A methionine, grouped with a second methionine and two histidines, marked the site chosen on the copper chaperone PCu(A)C from Gammaproteobacteria. The binder was a helical miniprotein of 75 residues.

Target sequence: MKLKQMRLLLLSVVFFLSSCSNSNDSQIMITDINIIQPLPGKSISAGYFTLTNNTESLIEITKITSPDFESIQIHDSVLDEGIVKMQRIDSLQIKAKSRLVLENGGKHLMLIDKKNSSEMISLNFYEEEKLLISLKTNLTLRSK

Starting binder sequence: SLSPAESRAEFRELFRELAAERRERAGGLSPAALRRQRRAYRIALRTIDYYYEQRLPEREPYLQVAFIMFELALD

In silico complex, binder last:
């Protein structure tokens, strides 16, 4: 009887610790991140991801930075009479309890003038001056 | 340096070469895949023409992203 109670208690403690370590990460998440390697001899990347807002408030990503690029812009795309028209936008707005998908033919990042040859890059996502998410990812390499 | 017409021709050739490489690597394309590639190619070419007609001083980043978009559409 006591050994069985000790096993249940240990499982509870482990579960509690795991839950505590993940609480803030589950509120605002970036997943499916894909930063496309620049064309040969070029320095522009396109970036895509899914942002999940599990909070009760609107989140507005107003700035994205990287030490690996001179600048990063947020763009939207529309197909208009067989032409892809890209427009720079000031921010990404994600309503409470919602997802926003950046994907080919829609919204994307334009990552301008890669500074180095590193495959691993760092990205920092801000709401005004507040850092919301910092992450590292590998570029999606071009096949031979 | 390249003229606008020469630079446009360079991007058109890059798109053609990419499309041919993907067809060769796959050993050919199904009829449905070929139709998707042809549509994507037309959109890419019209998009390049649009950005050259806009005469934007910094159109080069848009052209590079347009190429990436076309490349992704072939996957």

Nothing was measured: the structures were predicted, and every effect on binding was estimated from them. Each variant was built on the incumbent, the best design so far, and compared with it. Mutated positions always belong to the binder.

The first variant combined M to T at position 69 with E to G at position 71. M69 had touched the target's V84 and N104, and E71 had formed a salt bridge with its R142. The predicted outcome was a loss of binding, so the starting design stayed. T69 gained a hydrogen bond to the target's Y48, but G71 had no lasting contact. Losing the salt bridge, and placing a flexible glycine in a helix, may have outweighed that bond.

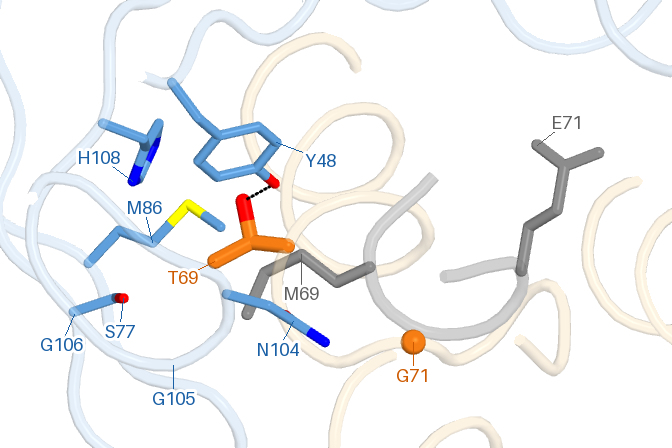
M to T at position 69 and E to G at position 71 near the target's Y48 and N104, with old side chains gray, new ones orange and target residues blue. Each close-up shows one of several predicted models, with close polar atoms joined by dashes; only those that persist from model to model count as bonds in the text.

R to Q at position 39 replaced an arginine that only grazed the target's L79. Predicted binding was flat against the incumbent, which stayed. Q39 found no regular partner, suggesting that the original contact mattered little.

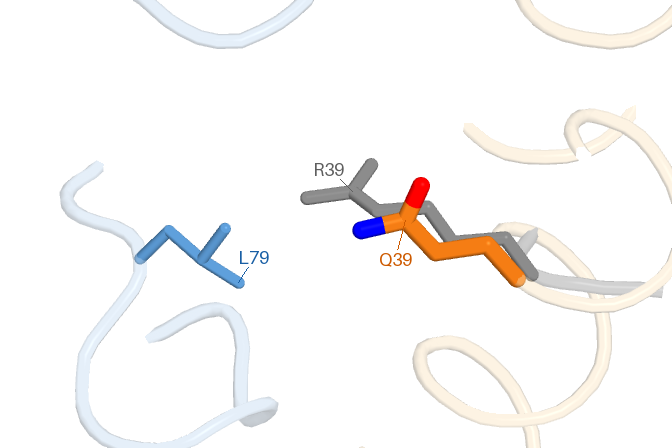
R to Q at position 39, beside the target's L79.

Next came T to L at position 47 with E to L at position 71. T47 had rested against the target's V84 and hydrogen-bonded to its backbone, while E71 paired with R142. With these mutations, the binder was expected to bind far worse, and both were dropped. The pose shifted, with L47 meeting the target's I83 and L71 only brushing its L39. Leucine could reproduce neither polar interaction, a likely reason for the loss.

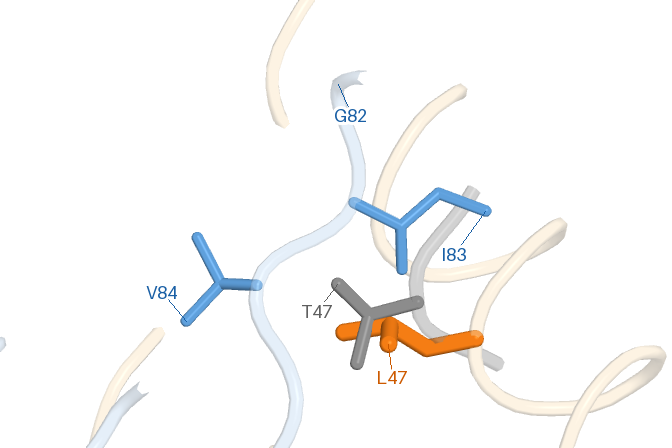
T to L at position 47, with the target's G82, I83 and V84.

R to K at position 25 altered a loop residue that hydrogen-bonded to the backbone of the target's K144. The computed result was no real change in binding, and arginine stayed. K25 only skimmed the target's S143 and K144, so that bond appeared dispensable.

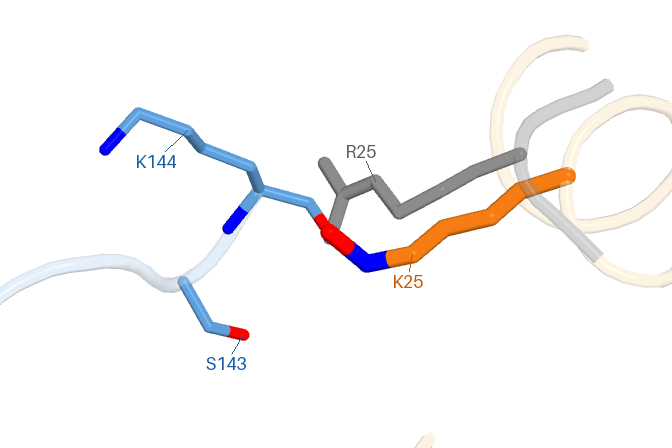
R to K at position 25, near the target's S143 and K144.

Y to N at position 51 changed a tyrosine that hydrogen-bonded to the backbone of the target's M86. Modelled binding went down, and the incumbent held. N51 made no persistent contact, and the binder took a different pose. Asparagine was probably too short to reach the strand.

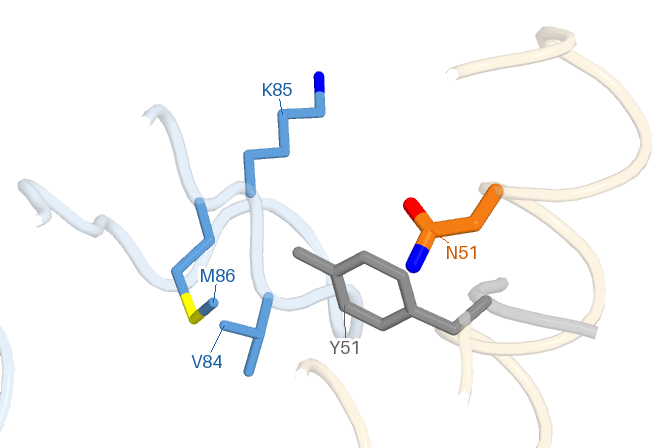
Y to N at position 51, facing the target's V84, K85 and M86.

T to D at position 47 and E to Q at position 71 revisited the partners of the target's V84 and R142. This variant was predicted to bind far worse and was discarded. D47 lay against the target's I83, Q71 had no stable partner, and the binder's Y51 lost its backbone bond. Polarity alone seemed insufficient: aspartate lacked threonine's hydroxyl and methyl, and glutamine lacked glutamate's charge. Their shares of the loss were not separable.

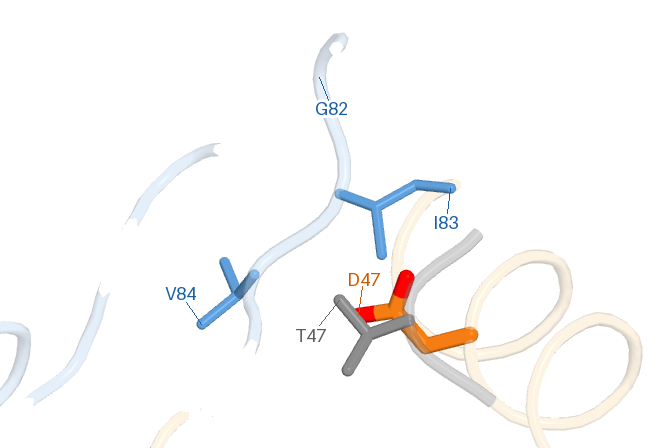
T to D at position 47, with the target's G82, I83 and V84.

Y to F at position 41 removed a hydroxyl from a residue with no consistent target contact. The predicted outcome was essentially unchanged binding, and the mutation was not kept. F41 likewise stayed clear of the target.

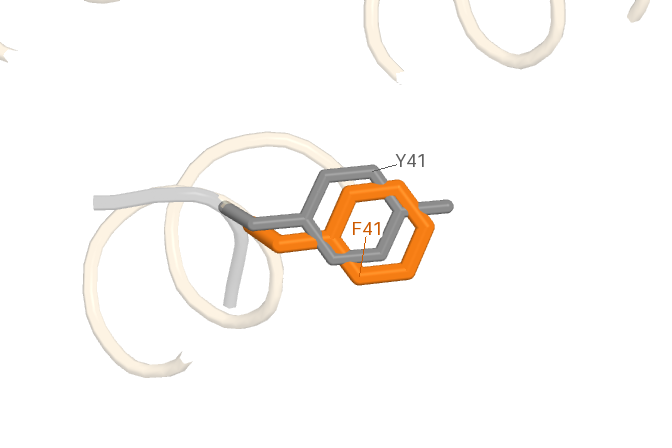
Y to F at position 41, with no target residue close enough to draw.

R to F at position 46 came with F to E at position 67. R46 had lightly touched the target's E81, G82 and I83, and F67 had leaned on its L39. Computed binding fell sharply, leaving the incumbent in place. F46 reached the target's V84, and E67 still met L39. Putting a charge against leucine may have been costly, as may removing a positive charge near E81.

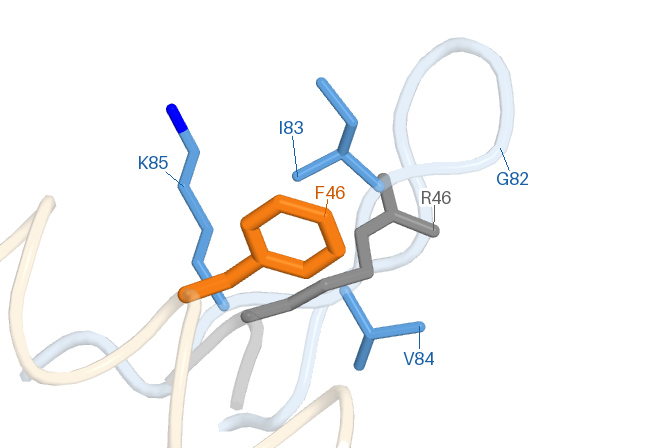
R to F at position 46 beside the target's G82 to K85, with the old binder laid onto the new pose.

F to V at position 67 changed that neighbor of the target's L39 on its own. The binder was expected to bind about equally well, so phenylalanine stayed. V67 preserved the contact, suggesting that a smaller hydrophobic side chain sufficed.

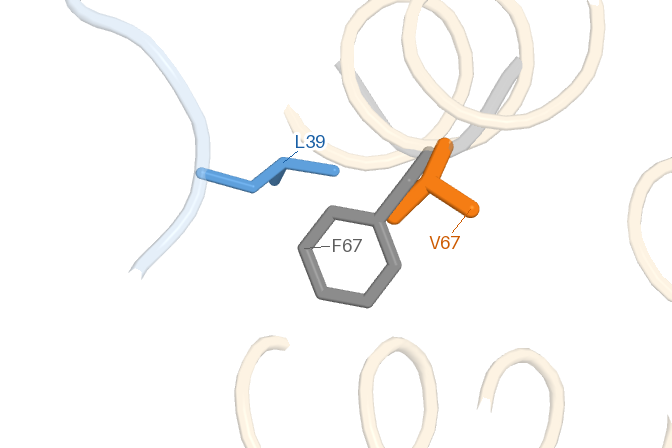
F to V at position 67, against the target's L39.

M to E at position 69 was paired with D to N at position 75. M69 had lain against the target's V84 and N104, while D75 had no steady partner. The predicted outcome was a gain in binding, and this variant became the incumbent. E69 kept the backbone bond to N104 and hydrogen-bonded to the target's Y48, while N75 bonded to its S143. Either new bond could have helped. T69 had also reached Y48, but in a variant lacking both N75 and the salt bridge at position 71.

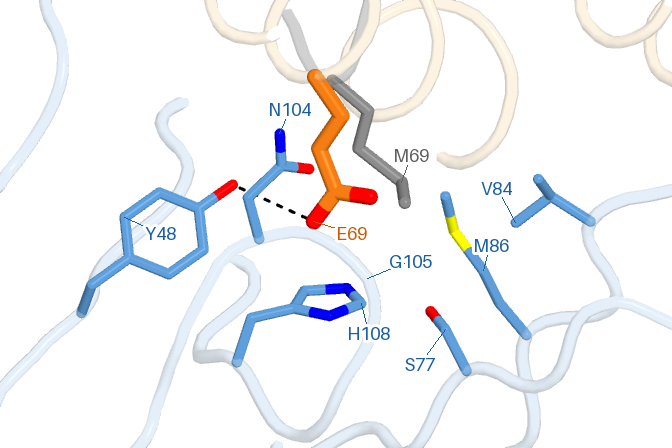
M to E at position 69, among the target's Y48, V84, N104 and G105.

R to N at position 39 accompanied Y to R at position 50. R39 had grazed the target's L79, and Y50 had covered its I83 and K85. Predicted binding dropped steeply, and neither mutation was kept. N39 had no lasting contact, and R50 retained only I83. Since position 39 had tolerated glutamine, suspicion fell on trading an aromatic ring for a positive charge beside K85.

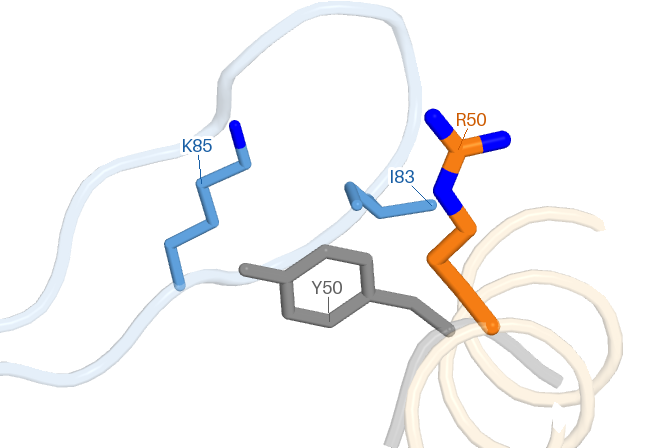
Y to R at position 50, with the target's I83 and K85.

I to D at position 43 was tried with L to Y at position 72. I43 had nestled against the target's L79 and G82, and L72 against its Y48. This binder was modelled to bind far worse and was set aside. D43 kept only G82, and Y72 merely brushed the target's N104. Both mutations gave up hydrophobic contact, so either could have been responsible.

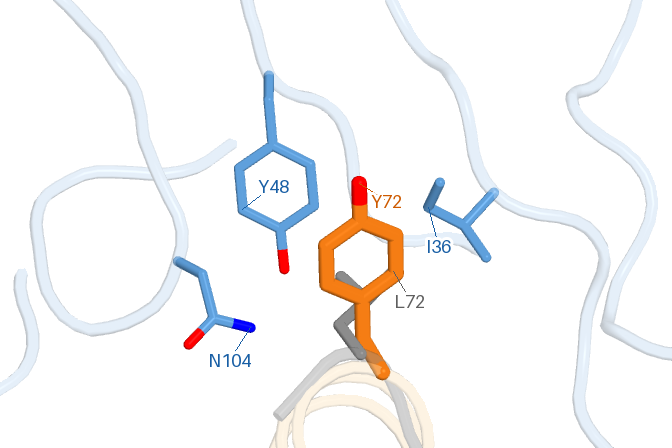
L to Y at position 72, near the target's I36, Y48 and N104.

L to V at position 56 shortened a loop residue with no regular target contact. The computed outcome was a gain in binding, making this the new incumbent. V56 did not engage the target either, although the binder's E69 gained a hydrogen bond to the backbone of the target's G105. The effect was presumably indirect, perhaps through the loop's influence on the following helix.

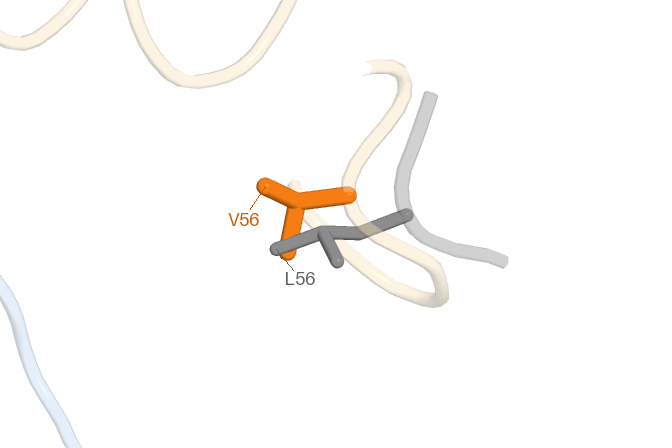
L to V at position 56, with no target residue near enough to show.

I to L at position 68 reshaped a side chain seated among the target's I36, L39, S45 and A46. Predicted binding declined, and isoleucine stayed. L68 kept L39 and touched the target's R142 but left the others. The two residues are isomers, so the position of the branch probably determined the fit.

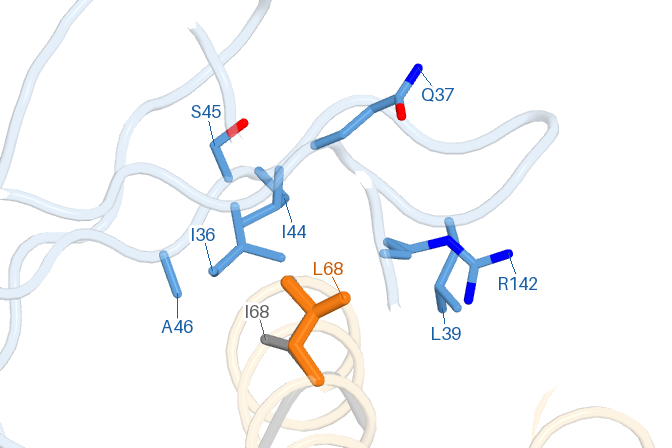
I to L at position 68, with the target's I36, L39, S45, A46 and R142.

Q to Y at position 64 was combined with I to K at position 68. Q64 had contacted the target's K42 and I44, and I68 had filled the patch around its A46. The variant was expected to bind far worse and was rejected. Y64 spread across the target's L39, I44, S45 and A46 and bonded to the backbone of its Q37. However, K68 brought a positive charge near the target's R142, and the binder's E69 lost its hold on Y48. Repulsion and disturbed packing plausibly outweighed the added contacts.

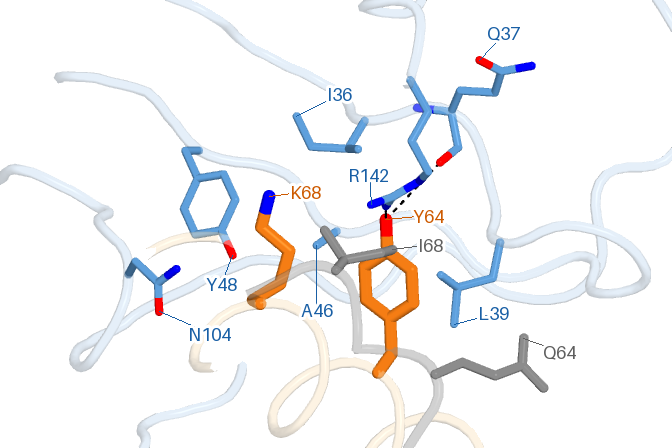
Q to Y at position 64 and I to K at position 68, near the target's Q37, L39, A46 and R142.

E to R at position 10 reversed a charge that only glanced off the target's K42. The predicted outcome was a large loss of binding, so glutamate stayed. R10 had no stable contact, and the binder's R25 and L72 lost the target's K144 and I36, respectively. Repulsion from K42 may have contributed, but the contacts did not explain so large an effect.

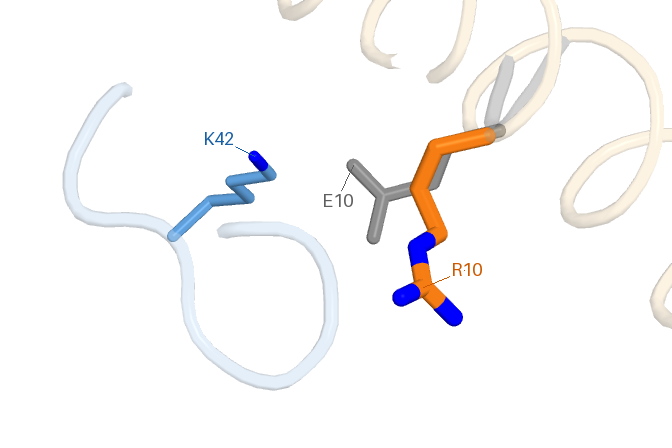
E to R at position 10, near the target's K42.

V to A at position 65 trimmed a residue surrounded by the target's A46, M86, H108 and M110. Modelled binding went down, and the incumbent remained. A65 touched only the methionines, probably leaving the hollow underfilled.

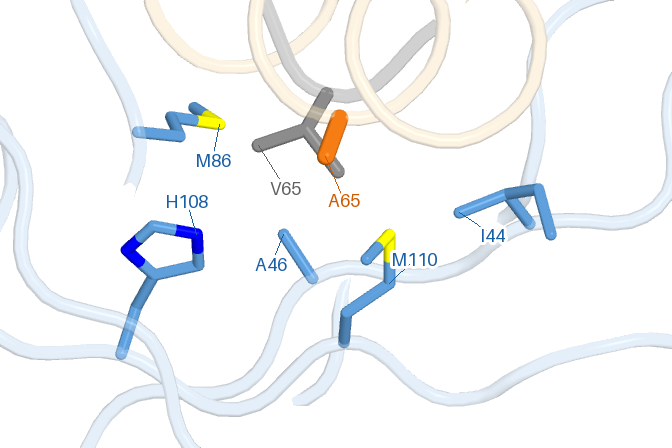
V to A at position 65, among the target's A46, M86, H108 and M110.

L to F at position 72 enlarged a residue lying against the target's I36 and Y48. The binder was predicted to bind far worse, and leucine stayed. F72 kept only I36, and the binder's E69 lost its backbone bond to the target's N104. Together with the earlier tyrosine variant, this suggested that an aromatic ring fitted poorly here.

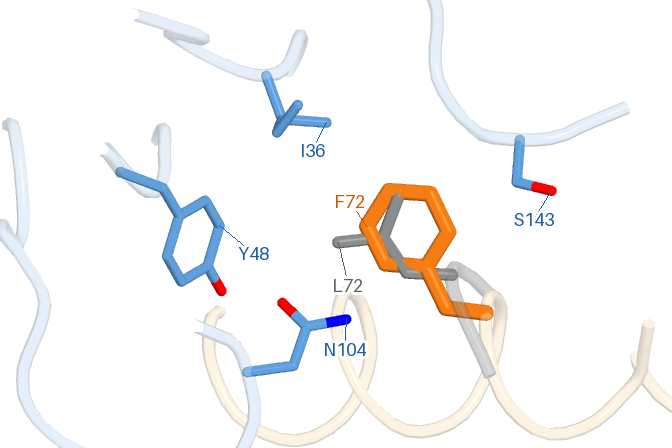
L to F at position 72, with the target's I36, Y48 and N104.

E to D at position 71 shortened the side chain that lay along the target's R142 and formed a salt bridge with it. The computed outcome was a loss of binding, and glutamate stayed. D71 preserved the bridge but not the packing, while the binder's F67 and L72 lost the target's L39 and I36, respectively. Length therefore seemed to matter as well as charge.

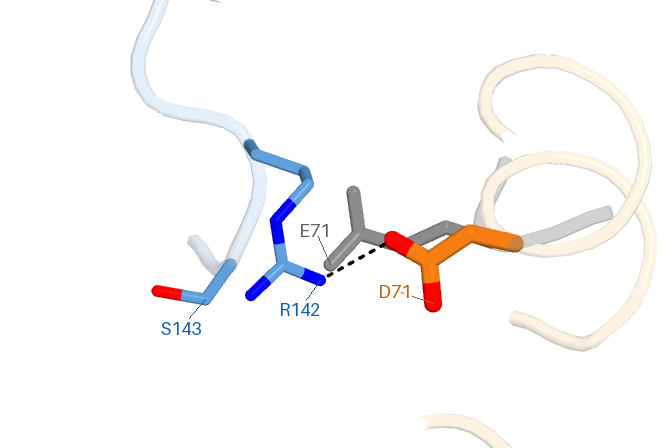
E to D at position 71, beside the target's R142 and S143.

The best design overall carried L to V at position 56, M to E at position 69 and D to N at position 75. It had a confidently modelled interface and was predicted to bind far better than the starting design.

Final binder sequence: SLSPAESRAEFRELFRELAAERRERAGGLSPAALRRQRRAYRIALRTIDYYYEQRVPEREPYLQVAFIEFELALN

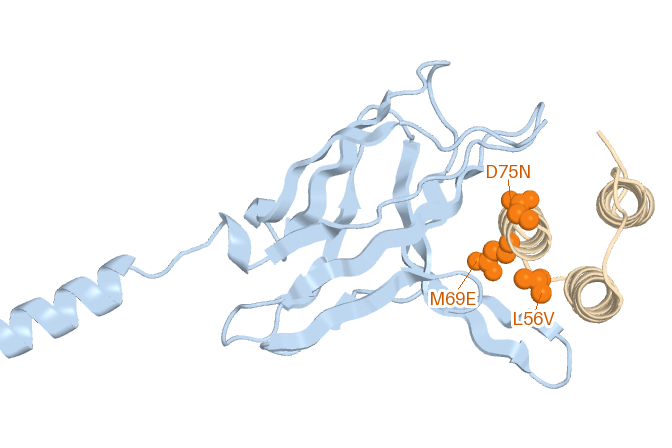
The whole final complex, with the target pale blue, the binder pale orange and the side chains that differ from the start as orange spheres.

The predictions favored a snug aliphatic core on the binder's third helix: V65 by the target's M86, H108 and M110, I68 over its I36 and A46, and L72 against its I36 and Y48. Position 67 accepted either phenylalanine or valine. Along the target's strand from I83 to M86, the binder's Y51 appeared to need its reach for a backbone hydrogen bond. Its T47, Y50 and nearby I43 also looked worth keeping, though they were changed only in paired mutations.

Around that core, the models favored a full-length glutamate at position 71 for the target's R142, an acid at position 10 near its K42, and valine in the loop at position 56. E69, bonded to the target's Y48 and G105, was favored as a pair with N75. The predictions argued against positive charges near the target's K42, K85 or R142, aromatic rings at position 72, and shortening the side chains at positions 51, 65 or 71.